# Side-chain swaps in a nanobody modelled against a GFA family protein

The starting design was a 116-residue nanobody (VHH) set against strands and loops of a GFA family protein from Thiosocius teredinicola. All structures and binding effects were predicted by evaluating modelled interfaces, and none was measured.

Target sequence: MPKQIIEGGCQCGAVRYVIEGEPIMAAICHCSTCRKANAAPAVAWAMFESGQVAFVAGQLKKYEASEEAIRGFCAECGTQISFEAEYLPGLIDITVGSFDKPESVQPSMHYWYSRHLSWAEFSDELPRYSEFPPVEQ

Starting design: QVQLVESGGGLVQPGGRLRLSCAASGFTSEIYLEQWYRQSPGTERELVAAITNVEKKTDYGDSVKGRFTISRDNAKTTVYLEMNSLKPEDTATYYCSALPRGGFYWGRGTQVTVSS

Residues are numbered sequentially along each chain, without an antibody numbering scheme.

The binder's Leu33, Ala50, Thr52 and Lys57 gathered around target Pro89, while its Gln35 and Leu47 met target Tyr87. Binder Tyr32, Leu99, Arg101 and Gly102 lined the target stretch from Glu22 to Ile24. Binder Phe104 lay against target Met25 and, with Tyr37 and Trp106, covered the target segment from Phe132 to Val135. Several acidic binder residues, including Glu30 and Asp59, sat near target glutamates.

## L33T, G102S and G103S

This mutant, compared with the starting design, was predicted to reduce affinity sharply. Binder Leu33 had rested on target Pro89 and Leu91, and Gly102 had formed a main-chain hydrogen bond with target Ile24. No reliable binding mode emerged. Threonine may have covered the hydrophobic patch poorly, or the serines may have restricted a CDR3 turn.

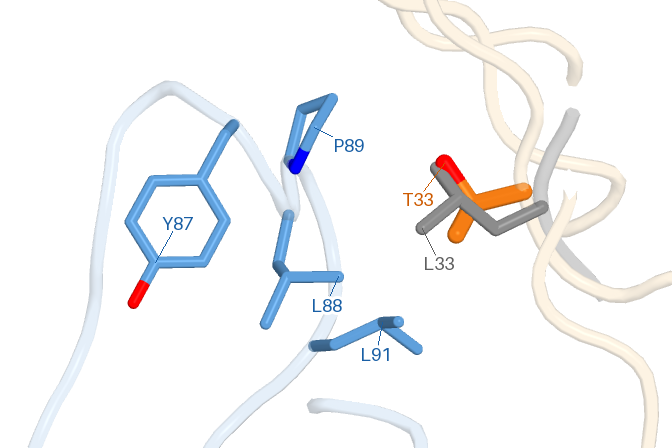
L33T beside target Pro89 and Leu91, with the old side chain gray, the new one orange and target residues blue. Only one of the repeated predictions is pictured each time, with dashes for its possible hydrogen bonds; some don't hold up in repeat predictions, and the text doesn't count them.

## T52V, K57V and R101A

These swaps were thought to leave the binder far less able to bind. Binder Val52 kept its hold on target Pro89 and Leu33 reached target Leu88, but Val57 only grazed the proline. Ala101 lost the arginine's salt bridge to target Glu22 and hydrogen bond to the Pro23 backbone, plausibly the largest cost.

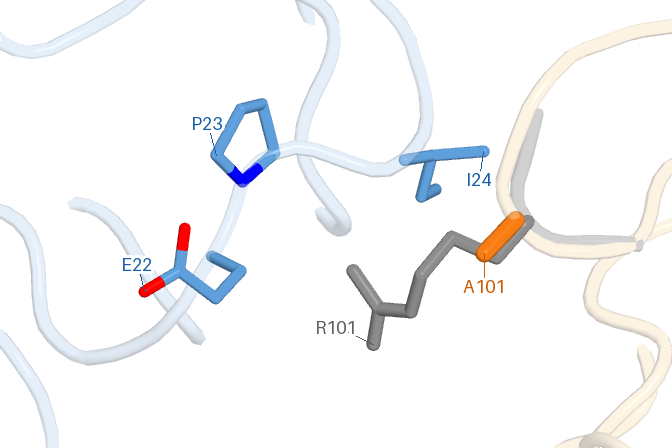
R101A with target Glu22, Pro23 and Ile24.

## Y32R, T52S and F104L

This mutant showed greatly reduced binding in the prediction. Its placement was uncertain, so new contacts could not be read. Binder Tyr32 had lain against target Ile24 and Glu49, and Phe104 against target Met25, Phe132, Pro133 and Pro134. Removing both rings may have cost broad, flat contact surfaces.

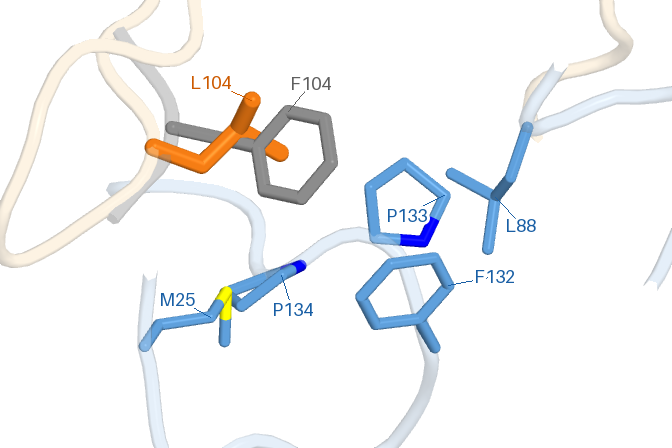
F104L with target Met25, Phe132, Pro133 and Pro134.

## D59E, R101Y and G103L

With these swaps, the binder was expected to bind far less avidly. The model could not place it with confidence. Binder Glu59 retained the negative charge that had faced target Glu86, tyrosine at 101 could not form a salt bridge with target Glu22, and Leu103 added bulk where glycine had skimmed target Met25 and Met109.

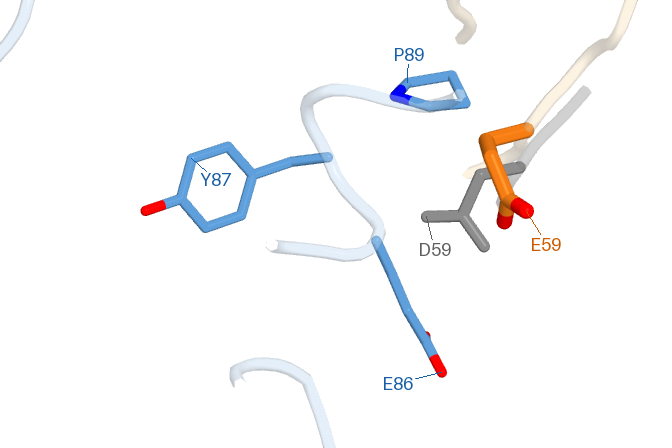
D59E with target Glu86, Tyr87 and Pro89.

## S29G, T52S, K56D and G103S

The predicted affinity marked an improvement over the starting design. Binder Ser52 stayed against target Pro89 and gained a hydrogen bond to its backbone. Binder Leu33 added contact with target Leu88, and Val54 with target Glu49 and Gly90. Binder positions 29 and 56 made no lasting contact, and Ser103 only brushed target Met109. A closer fit around the Pro89 loop may explain the gain, though no swap was isolated. All four were carried forward in the running best.

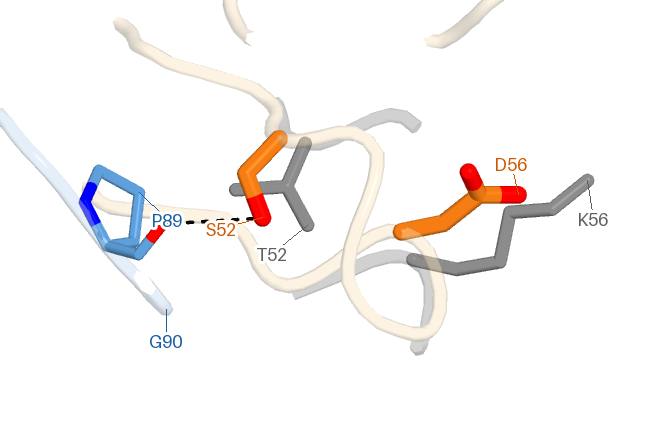
T52S and K56D with target Pro89 and Gly90.

## Y32R, L99M, R101M and S103L

Judged against the running best, this set conferred greatly diminished binding in the model. No dependable arrangement was found. Binder Tyr32 and Leu99 had both pressed on target Ile24, and methionine at 101 lacked the charge to pair with target Glu22, so this edge of the interface probably lost several supports together.

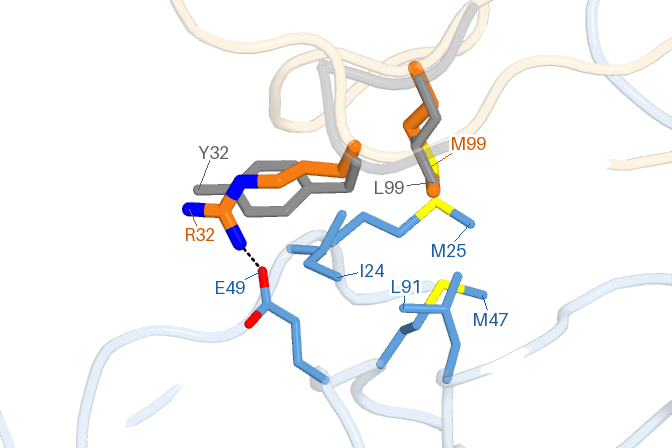
L99M and Y32R with target Ile24, Met25, Met47 and Glu49.

## L33Y, Q35W and R101N

This mutant was predicted to lower affinity substantially. Its binding mode was unresolved. Large rings may have crowded the space where binder Leu33 had fitted against target Leu88, Pro89 and Leu91, and where Gln35 had hydrogen-bonded to the target Tyr87 backbone. Binder Asn101 was also short and uncharged, a poor match for target Glu22.

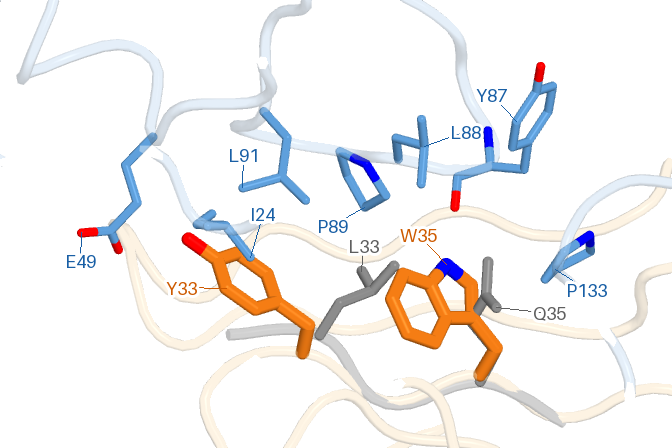
L33Y and Q35W laid onto the earlier design's pose, with target Tyr87, Leu88, Pro89 and Leu91.

## Y32V, N53Q, L99S and R101K

These swaps were computed to leave the binder much less able to bind. No trustworthy complex resulted. The smaller Val32 and Ser99 probably offered less cover for target Ile24, whereas binder Asn53 had been only marginally involved. Lys101 kept a positive charge but lacked arginine's forked hydrogen-bonding group; whether that mattered could not be separated from the other changes.

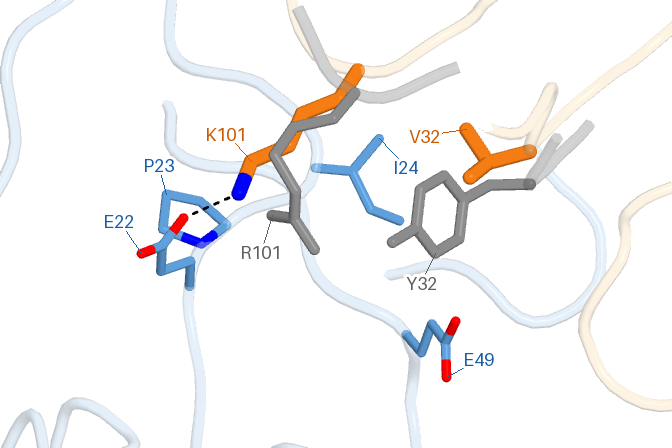
R101K and Y32V with target Glu22, Pro23, Ile24 and Glu49.

## V54G, L99I and S103A

This mutant showed much weaker predicted binding. Binder Gly54 gave up the contacts with target Glu49 and Gly90, and Ser52 lost its hydrogen bond to target Pro89. Binder Ile99, branched closer to the backbone than leucine, only grazed target Ile24, Met25 and Leu88, while Ala103 remained peripheral. The interface appeared to loosen in two regions at once.

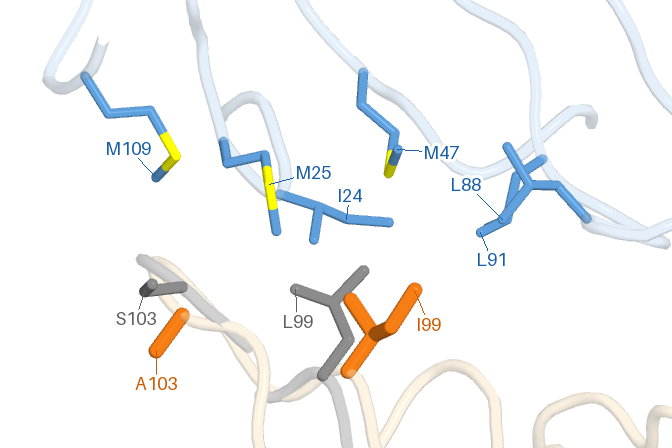
L99I and S103A with target Ile24, Met25, Leu88 and Met109.

## S52F, D59Y and P100N

With this set, the binder was expected to bind much less avidly. Its position on the target was uncertain. Phenylalanine lacked the hydroxyl of binder Ser52 and may have been too large beside target Pro89. Tyr59 removed a charge repulsion with target Glu86 but added bulk, and Asn100 replaced a proline that may have braced CDR3.

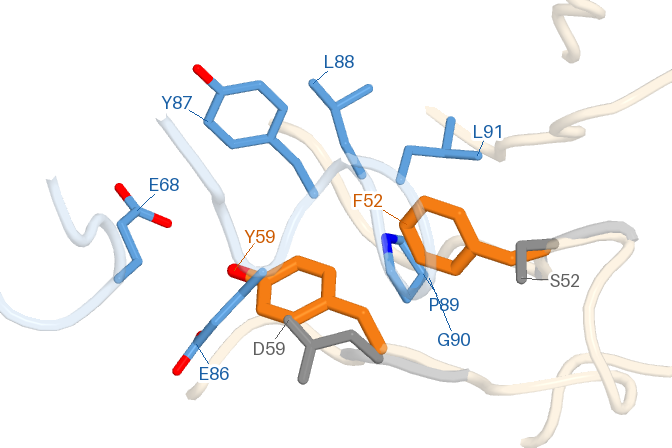
S52F and D59Y laid onto the earlier design's pose, with target Glu86, Tyr87, Pro89 and Gly90.

## Y32G, L33T, S52P and P100R

The computed affinity marked a steep decline from the running best. No convincing pose was obtained. The CDR1 swaps removed much of the surface that had met target Ile24 and the Leu88, Pro89 and Leu91 patch, and binder Pro52 could not donate a hydrogen bond. Moving a proline out of CDR3 and another into CDR2 may also have reshaped both loops.

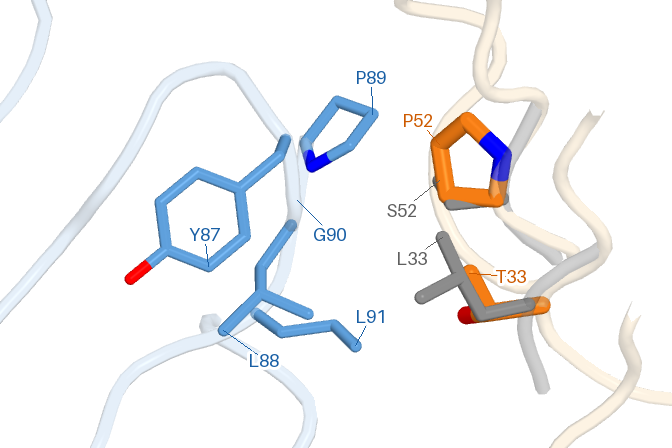
L33T and S52P laid onto the earlier design's pose, with target Leu88, Pro89 and Leu91.

## Y32L, D59S, R101F and F104S

Against the running best, these swaps conferred far poorer modelled binding. The binder shifted: Leu32 met target Ile24 and Leu91, Ser59 hydrogen-bonded to the target Glu86 backbone, and Tyr37 slid from target Pro133 to Pro134 and Val135. Some like-charge pairings disappeared, but binder Phe101 made no steady contact and Ser104 only brushed target Phe132. Losing these CDR3 anchors apparently outweighed the gains.

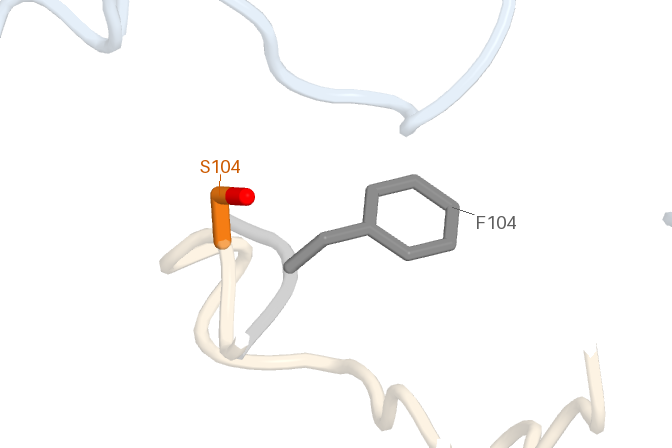
F104S with the old binder laid onto the new pose, where no target residue is close enough to be drawn.

## T58D, S103A and F104W

This mutant was predicted to reduce affinity. Binder Trp104 kept the phenylalanine's partners and added target Leu88. However, binder Asp58 and Ala103 lost faint contacts with target Pro89 and Met109, respectively, and Val54 left target Gly90. These small changes did not clearly explain the decline.

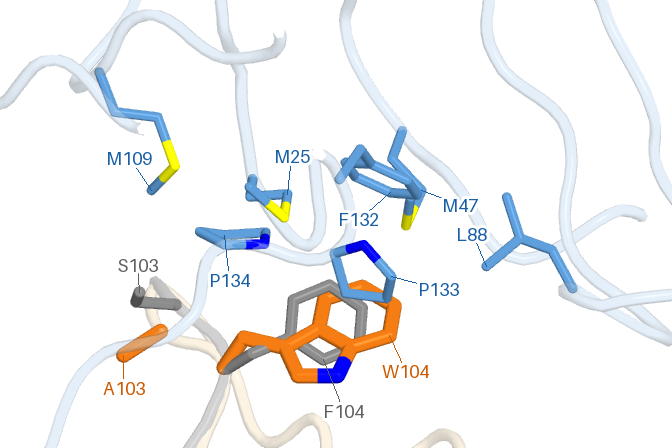
F104W and S103A with target Met25, Leu88, Met109, Phe132 and Pro133.

## V54R, L99W, G102I and F104W

These swaps were thought to leave the binder far less able to bind. The model settled on no reliable complex. Every swap added bulk, and binder Trp99 and Ile102 may have crowded target Ile24, disturbing the main-chain hydrogen bond that Gly102 had made there.

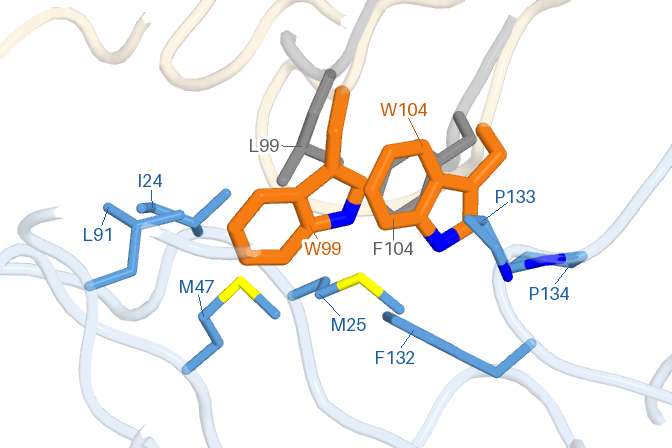
F104W and L99W laid onto the earlier design's pose, with target Ile24, Met25, Phe132 and Pro133.

## E30K, E34M and V54A

This mutant showed improved binding in the prediction. Binder Glu30 had faced the like-charged target Glu49, and Lys30 formed a salt bridge with it instead. Binder Met34, like the glutamate before it, made no steady target contact. Ala54 lost the valine's contacts, and Ser52 lost its hydrogen bond to target Pro89, suggesting that neither was essential. The charge reversal was the likeliest source of the gain, although it was not tested alone. All three swaps joined the running best.

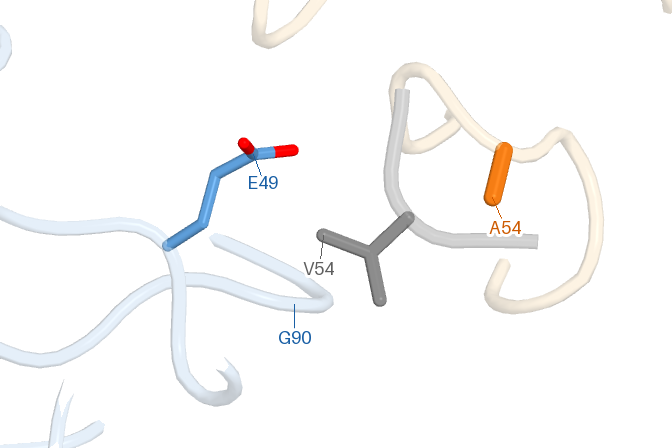
V54A with target Glu49 and Gly90.

## L99I, P100G and Y105H

With these swaps, the binder was expected to bind less avidly. Binder Ile99 rested on target Met47 instead of Ile24, Gly100 only skimmed target Ile24 and Met25, and His105 lost the tyrosine's faint contact with target Glu136. As in the earlier L99I mutant, weaker packing on Ile24 may have contributed, here perhaps with a more flexible loop.

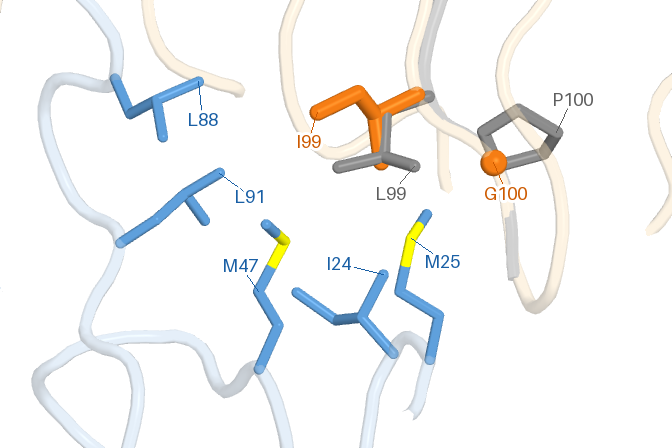
L99I and P100G with target Ile24, Met25 and Met47.

## S52N, A54S, K57E and F104W

Predicted affinity showed little departure from the running best. Binder Glu57 stayed against target Pro89 and added a hydrogen bond to the Gly90 backbone, while Asn52 lightly touched both residues and Ser54 made no steady contact. Binder Trp104 again reached target Leu88. The added contacts brought no evident net benefit, and the swaps were not kept.

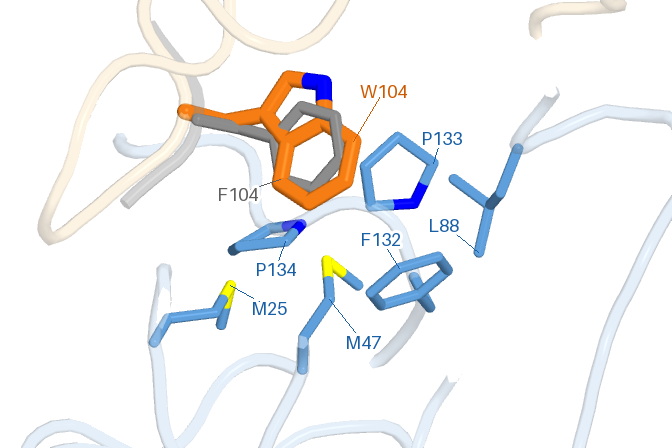
F104W with target Met25, Leu88, Phe132, Pro133 and Pro134.

## The overall best design

The best design carried S29G, E30K, E34M, T52S, V54A, K56D and G103S. It was predicted to bind far better than the starting design, with a confidently modelled interface.

Final design: QVQLVESGGGLVQPGGRLRLSCAASGFTGKIYLMQWYRQSPGTERELVAAISNAEDKTDYGDSVKGRFTISRDNAKTTVYLEMNSLKPEDTATYYCSALPRGSFYWGRGTQVTVSS

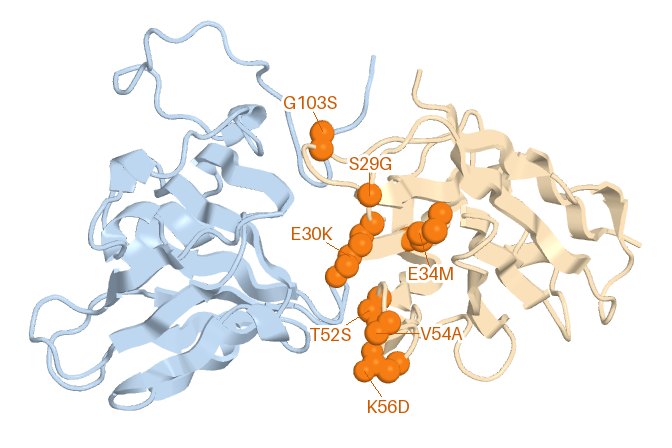
The whole final complex, with the target pale blue, the binder pale orange and side chains that differ from the start shown as orange spheres.

## What this target wants from a binder

Because swaps always came in groups, these preferences are inferences. The predictions favored arginine at binder position 101, pairing with target Glu22 and the Pro23 backbone; every mutant that replaced it fared far worse. They also favored binder Tyr32 and Leu99 against target Ile24, with Gly102 bonding to its main chain.

Around the target loop from Tyr87 to Leu91, the predictions favored binder Leu33 for hydrophobic packing, Gln35 for a backbone hydrogen bond and a small residue such as serine at 52. Target Met25 and the segment from Phe132 to Val135 suited aromatic binder residues: Phe104, supported by framework Tyr37 and Trp106. Tryptophan at 104 could be accommodated but showed no clear advantage. Opposite target Glu49, lysine at binder position 30 appeared preferable to glutamate.

The predictions disfavored sets of swaps that shrank the residues at binder positions 32, 33 or 104, replaced Leu99 or Pro100, or forced bulk into positions 33, 35, 52, 102 or 103. The favored designs kept the central packing and adjusted charge and small side chains around its rim.